The target is a bacterial BIG2 domain-containing protein.

Target sequence: MRRIRLTALLLLVACDNPMTIPVAMSISISPAELSFTAIGQTASVIATVKDQNGAPMAAMIEWMTTDESVASISSEGPVSSITVTSAGTGTATIVASSHPVAVSAAVTVVQDSGATTTLPSADRG

Starting nanobody sequence: QVQLQESGGGLVQAGGSLRLSCAASGNISIFSFRGWYRQAPGKEREFVAAISYFGFTEYADSVKGRFTISRDNAKNTVYLQMNSLKPEDTAVYYCASFNKGYWGQGTQVTVSS

The predicted pose of the binder on its target:
Amino acid sequence: MRRIRLTALLLLVACDNPMTIPVAMSISISPAELSFTAIGQTASVIATVKDQNGAPMAAMIEWMTTDESVASISSEGPVSSITVTSAGTGTATIVASSHPVAVSAAVTVVQDSGATTTLPSADRG
Amino acid sequence: QVQLQESGGGLVQAGGSLRLSCAASGNISIFSFRGWYRQAPGKEREFVAAISYFGFTEYADSVKGRFTISRDNAKNTVYLQMNSLKPEDTAVYYCASFNKGYWGQGTQVTVSS
């Protein structure tokens, strides 16, 4: 009598392994910090989702800004790249999410108008 | 086409709780984050919380651990559970569909000391 039936049962249990299906394990955002020096400036921001093997994978990406009056975005998704526009001075966070992973980028907008404050005690004119 | 209606505001003592609801009618994109801004008297509007269609959440630092946002996609409704309320939470709370300018009319939350 052959014991092959026990080996075949073990092979059936091994066929329950879902490791060949890509699963979103991490998401990165580039750049992770945006510093604008004027209103109306733009920058591209890219999110990359990687699977359980560290390989880039296709994924639907949701985008938001925490303050559209400071930093606006060109799309809510599903695109992997958006344009961020400085809309007003302050700070905001850009969030990229592809369930169950998410990442954010910090945005700082100052208005460097060239209105240099000359200290009154250092008057040269 | 999109209409947002807040409910659940009111007067509550410090340390108390309120639950806000935001019902939406019309076609909302599955990529649209839903959530809440608030505006206190004499202050700029500030972000409170957001939730994606797929359940990712983001919170303002001032409310983390005290507020919980959730959504029921079948009812097209977003909820904000506000616990451990402080006088500083007093504001008009606006439900929003982010990035498209859809806003509710606001619901007043007043936290008395």

All structures here are computed rather than measured, so every effect on binding is a prediction.

## Variant 1: F33H

Phe33, in the nanobody's CDR1, lies against the target strand formed by Glu62, Trp63 and Met64. Replacing it with histidine is predicted to impair binding, and the starting design stays as the baseline. The complex no longer models reliably, so the new contacts are unknown, but a smaller, more polar ring probably covers this strand less well.

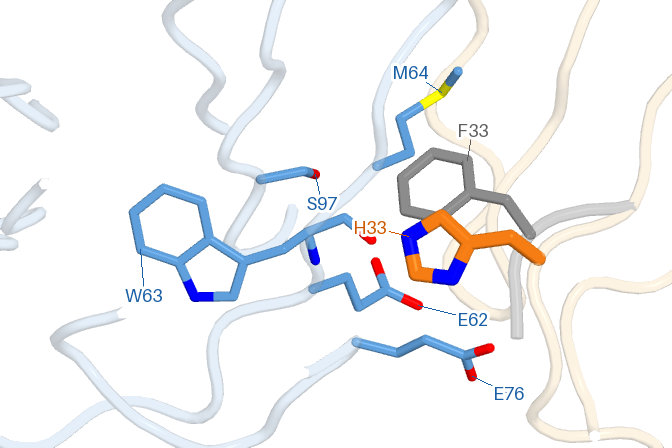
F33H overlaid on the baseline pose, with the old side chain gray, the new one orange and target residues, including Glu62, Trp63 and Met64, blue. The close-ups each come from a single predicted structure, whose polar contacts are dashed; the description keeps to bonds found in a majority of the models.

## Variant 2: F33V

Valine takes the place of the same ring over target residues Glu62 to Met64. The predicted effect is negative. No dependable binding mode emerges, and a short, branched side chain may simply lack the reach to span the patch.

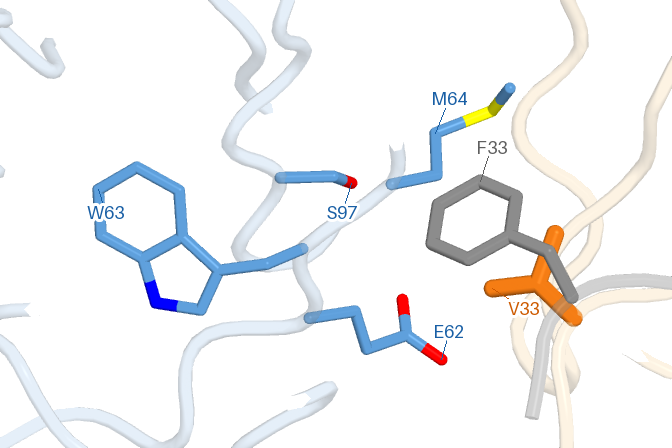
F33V overlaid on the baseline pose, beside target Glu62, Trp63, Met64 and Ser97.

## Variant 3: F98L

In CDR3, Phe98 touches the target's Met64, and this mutation makes it a leucine. The variant underperforms in silico, and its placement on the target is uncertain. Hydrophobic character alone does not seem to be enough at this position.

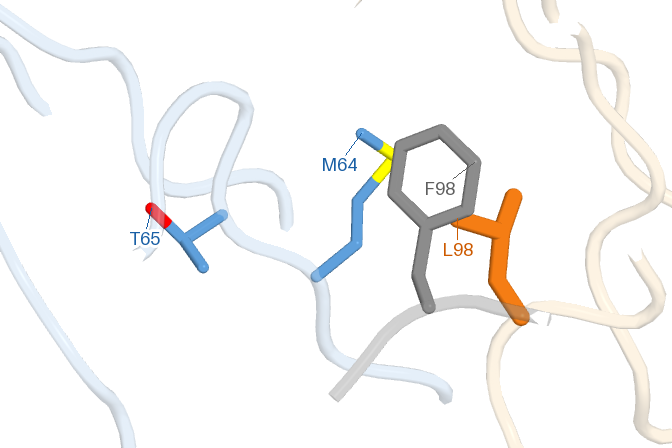
F98L with target Met64 and Thr65.

## Variant 4: Y53P

Tyr53 of CDR2 hydrogen-bonds to the target's Glu62 through its backbone. Proline here is predicted to impair binding. There is no trustworthy complex to inspect, but proline lacks an amide hydrogen and restricts the backbone, and either property could break that bond.

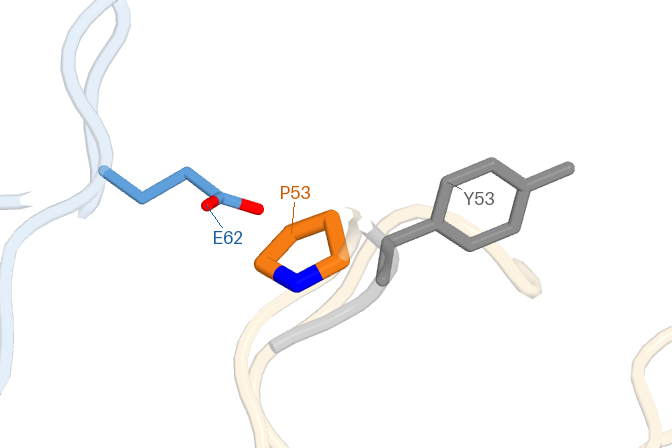
Y53P overlaid on the baseline pose, next to target Glu62.

## Variant 5: S32R/F56L

Ser32 in CDR1 only grazes target Glu76, while Phe56 in CDR2 rests on target Val95, Ser97 and Ala102. With arginine and leucine in their places, the predicted effect is negative. The docking becomes unclear. Arginine may crowd its loop, or leucine may fit less well than a flat ring, but the two effects cannot be separated.

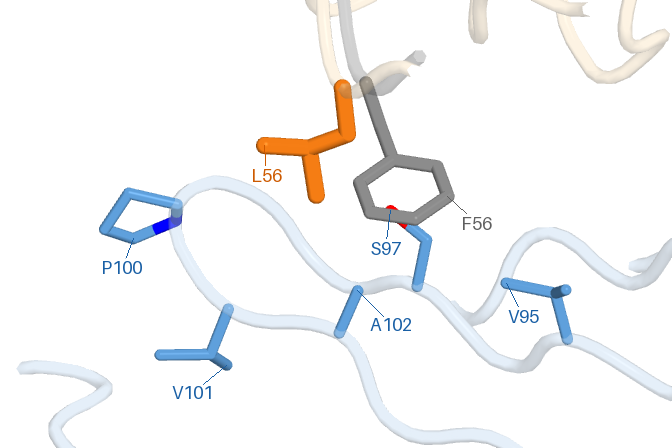
F56L with nearby target residues, including Val95, Ser97 and Ala102.

## Variant 6: F98E

This mutation swaps the CDR3 ring beside target Met64 for glutamate. It underperforms the baseline in silico and yields no convincing complex. One plausible cost is stripping water from a carboxylate next to a nonpolar methionine, on a surface that is already acidic.

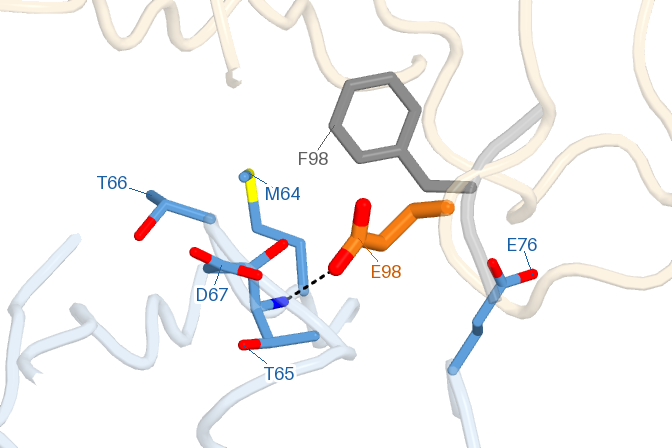
F98E among target residues including Met64, Asp67 and Glu76.

## Variant 7: F54E/F56K

Two CDR2 aromatics become charged. Phe54 contacts target Met60, Glu62 and His99, with a backbone hydrogen bond to that histidine, and Phe56 covers target Val95, Ser97 and Ala102. Together the mutations are predicted to impair binding. The geometry is unresolved, though glutamate could be repelled by Glu62 and lysine seems a poor partner for a largely nonpolar patch.

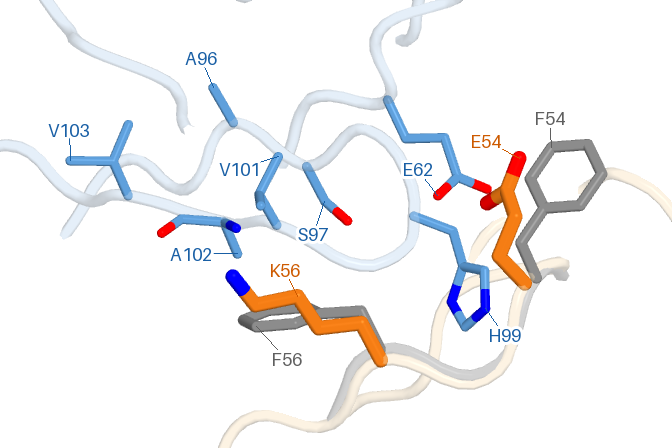
F54E/F56K overlaid on the baseline pose, near target Glu62, Ser97, His99 and Ala102.

## Variant 8: S52R

Ser52 in CDR2 makes a hydrogen bond to target Glu62, and here it becomes arginine. The predicted effect is negative, with no well-defined arrangement of the two proteins. Although the charges are complementary, arginine is probably too long for a gap that serine already bridges.

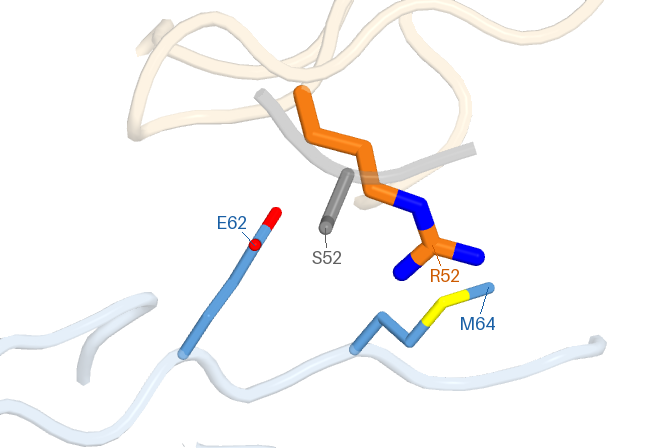
S52R with target Glu62 and Met64.

## Variant 9: F33W

Tryptophan enlarges the CDR1 ring that sits on target Glu62, Trp63 and Met64. In silico, this variant underperforms. It cannot be placed with any certainty, but with histidine and valine also disfavored, the site appears closely matched to phenylalanine's size and shape.

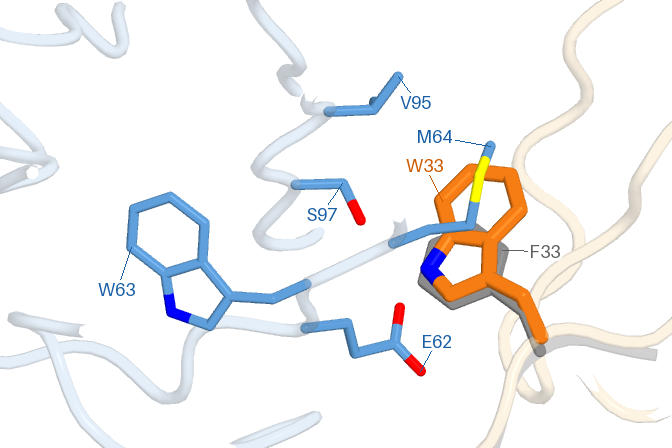
F33W with target Glu62, Trp63, Met64, Val95 and Ser97.

## Variant 10: A50V

Ala50 in CDR2 meets target Met64, as does the framework's Phe47. Growing the alanine to valine is predicted to impair binding. The model is too uncertain to show a clash, but there may be no room for extra methyl groups around the methionine.

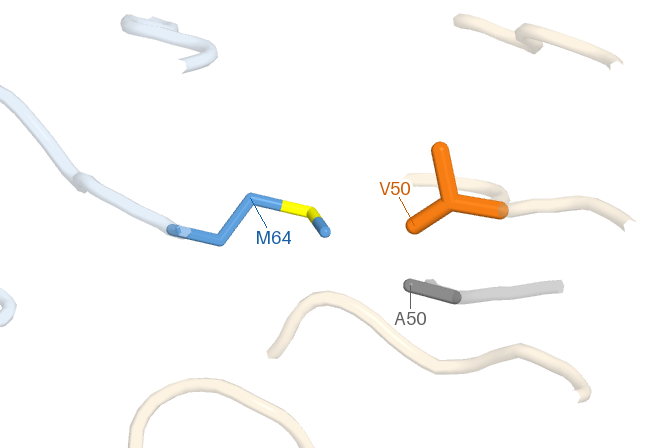
A50V beside target Met64.

## Variant 11: F54D

Aspartate replaces the CDR2 ring that leans on target Met60, Glu62 and His99. The predicted effect is negative, so the starting design is still the baseline. No clear binding mode is found, and repulsion between the new carboxylate and Glu62 is a reasonable suspect.

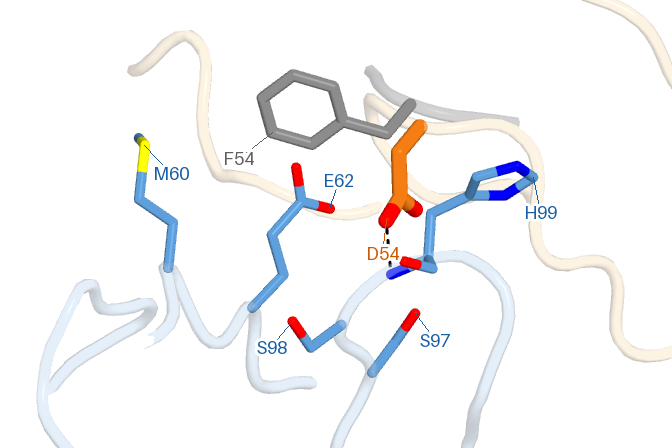
F54D with target residues including Met60, Glu62 and His99.

## Variant 12: F31M

Phe31 of CDR1 lies among the target's loop residues Met60, Glu76, Gly77 and Pro78. Methionine leaves predicted binding essentially unchanged and is not carried forward. Met31 makes no persistent contact with the target, so the contacts do not explain why the swap costs so little.

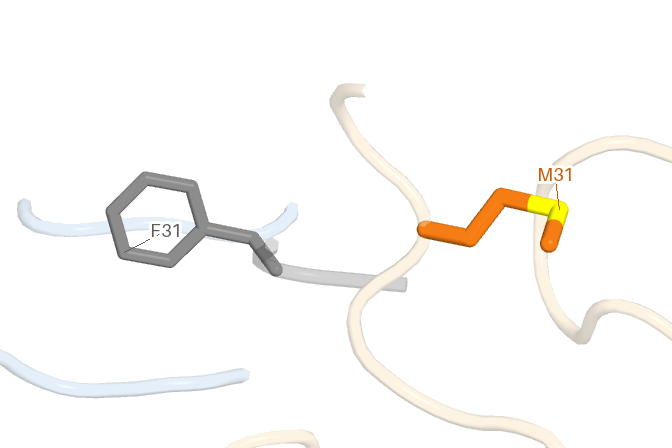
F31M with the old binder overlaid on the new pose and no target residue close enough to draw.

## Variant 13: S32G/F54G

Glycine replaces both Ser32, which brushes target Glu76, and Phe54, whose ring touches target Met60, Glu62 and His99. The pair outperforms the starting design in silico and becomes the baseline.

Gly32 now forms a backbone hydrogen bond to target Glu62, and Gly54 keeps the backbone bond to His99. Nearby, the nanobody's Phe33 gains contact with target Ser97, while Phe31 loses Glu76. Removing the side chains may let the loops settle closer to the strand, although this variant cannot apportion the credit.

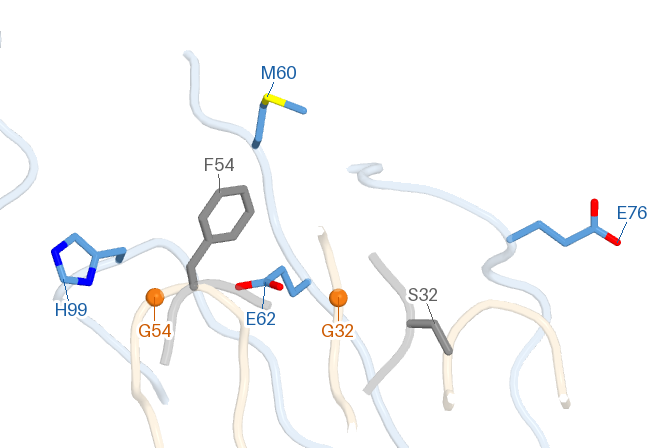
S32G/F54G with target Met60, Glu62, Glu76 and His99.

## Variant 14: F33A/F56Y

In the new baseline, Phe33 spans target Glu62, Trp63, Met64 and Ser97, and Phe56 touches target Val95 and Ala102. Cutting the first to alanine and adding a hydroxyl to the second is predicted to impair binding severely. The complex loses its defined arrangement. Loss of the Phe33 ring would fit the earlier results, but the tyrosine may contribute too.

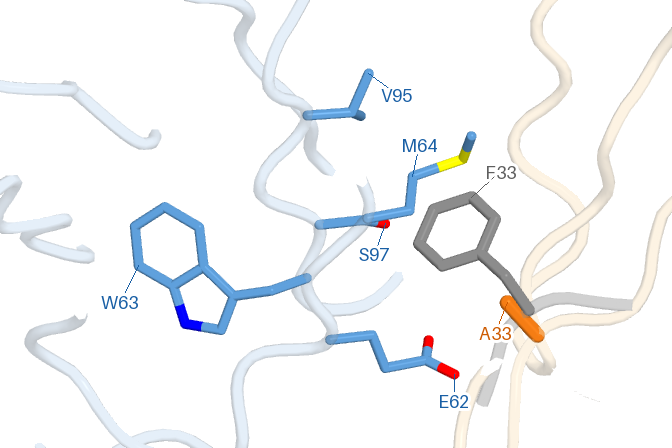
F33A overlaid on the baseline pose, near target Glu62, Trp63, Met64 and Ser97.

## Variant 15: F33I/G54E

Isoleucine replaces Phe33 over the target's Glu62 to Met64 stretch and Ser97, and glutamate replaces Gly54, whose backbone bonds to target His99. The predicted effect is strongly negative, and the modeled orientation is unreliable. Either mutation could be responsible, since one removes the flat ring and the other brings an acid near Glu62.

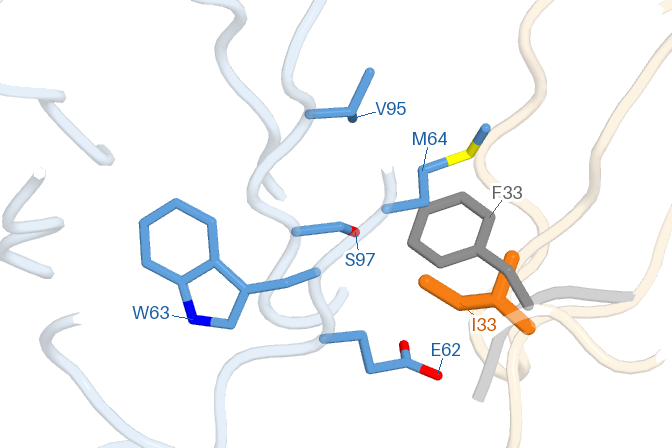
F33I overlaid on the baseline pose, near target Glu62, Trp63, Met64 and Ser97.

## Variant 16: E58F

Glu58, at the end of CDR2, lies against target Val95. With phenylalanine there, the variant outperforms the baseline by a wide margin in silico, and the mutation is kept.

The ring reaches target Thr66 and Thr93 as well as Val95, while the nanobody's Phe56 gives up its own contact with Val95. Valine and the threonine methyl groups offer a nonpolar surface, which likely suits an aromatic ring much better than a carboxylate.

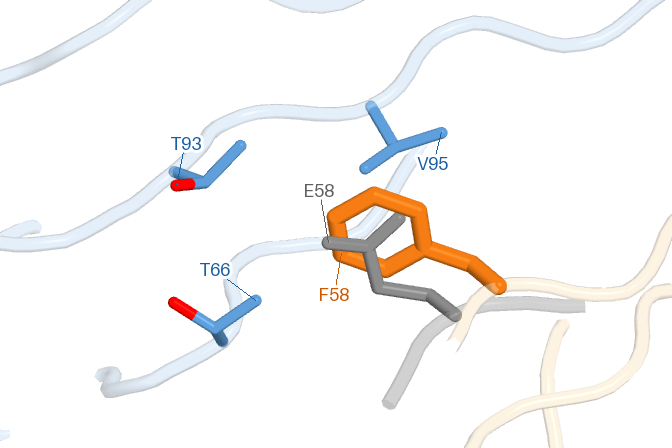
E58F with target Thr66, Thr93 and Val95.

## Variant 17: F56I

Phe56 now sits on target Ser97 and Ala102. Changing it to isoleucine is predicted to impair binding, so the phenylalanine stays. Ile56 contacts target Pro100, Val101 and Ala102, and both Ser52 and the Gly54 backbone lose their hydrogen bonds to target Glu62. The branched side chain seems to shift CDR2, spreading the cost beyond the mutated site.

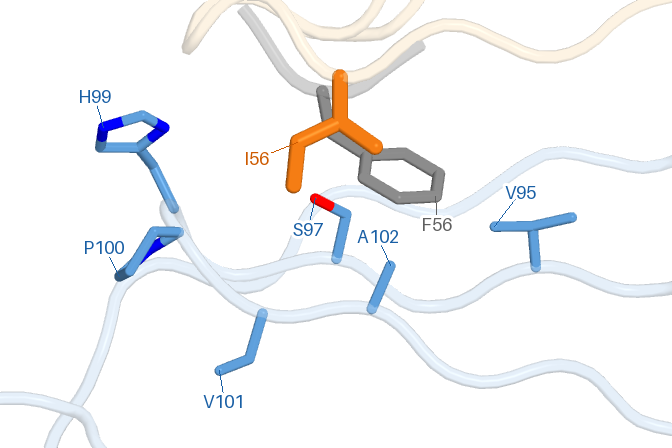
F56I with target residues including Ser97, Pro100, Val101 and Ala102.

## Variant 18: F98P

Proline replaces the CDR3 phenylalanine that contacts target Met64. The predicted effect is positive, and this variant becomes the baseline.

Pro98 itself only skims target Glu68. The gains lie elsewhere: the nanobody's Asn99 picks up target Ile73 and Glu76, and Phe31 picks up Gly77, restoring contacts seen in the starting design. Proline may hold CDR3 in a favorable shape, which leucine and glutamate would not do, though those were tried in a different background.

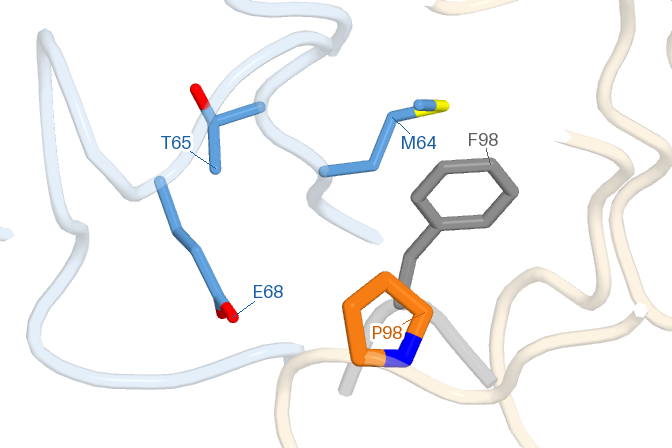
F98P with target Met64, Thr65 and Glu68.

## Variant 19: G32S

This mutation restores the original serine at Gly32, whose backbone hydrogen-bonds to target Glu62. The variant underperforms badly in silico, and glycine is retained. Ser32 bonds to target Glu76 instead, and the nanobody's Lys100 loses its salt bridge to that residue. Serine may both alter the CDR1 backbone and compete for Glu76. This single change shows that Gly32 matters in its own right, at least in this background.

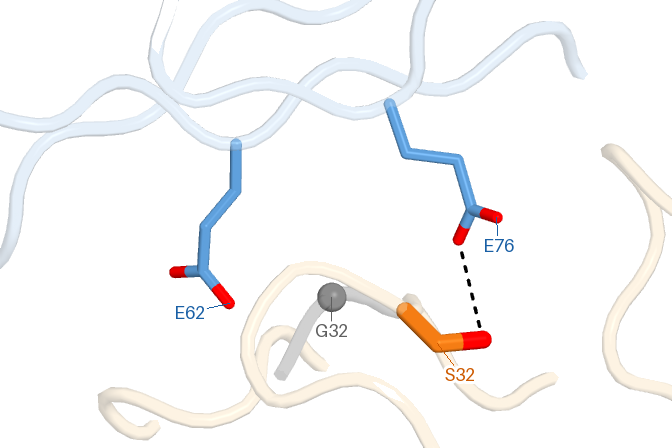
G32S with target Glu62 and Glu76.

## The final design

The best design is variant 18, which carries S32G/F54G/E58F/F98P. It is predicted to bind far better than the starting nanobody, and its interface is modeled with confidence.

Final sequence: QVQLQESGGGLVQAGGSLRLSCAASGNISIFGFRGWYRQAPGKEREFVAAISYGGFTFYADSVKGRFTISRDNAKNTVYLQMNSLKPEDTAVYYCASPNKGYWGQGTQVTVSS

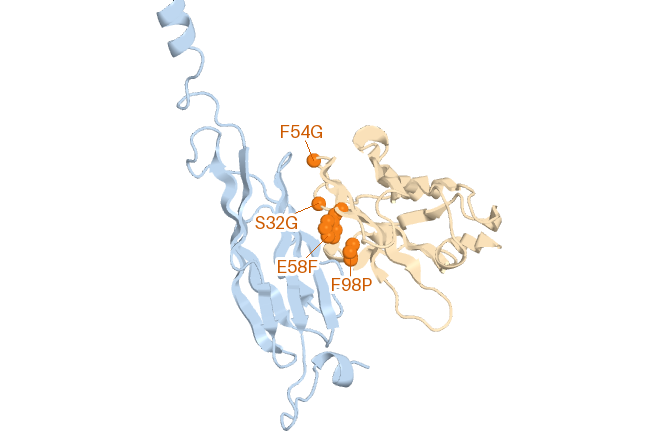
The final complex, with the target pale blue, the nanobody pale orange and the side chains changed by S32G/F54G/E58F/F98P as orange spheres.

## What this target wants from a binder

The predictions favor small residues and backbone hydrogen bonds around target Glu62, which is held by the nanobody's Ser52 and the backbones of Gly32, Tyr53 and Gly54. Glycine at 32 has direct support, whereas F54G is never tested alone.

Around that polar center, they favor phenylalanine on the target's strands: Phe33 over Glu62 to Met64 and Ser97, Phe56 over Val95, Ser97 and Ala102, and Phe58 over Thr66 and Val95. The nanobody's small Ala50 and its untested Phe47 flank target Met64. In CDR3, proline is preferred at 98, with Asn99 against target Ile73 and Glu76 and Lys100 in a salt bridge to Glu76. The nanobody's Phe31 looks well engaged, yet tolerates methionine.

The predictions argue against resizing the binder's Phe33 or making it polar, adding bulk at 32, 50 or 52, placing proline at 53 or an acid at 54, and using isoleucine at 56 or leucine or glutamate at 98.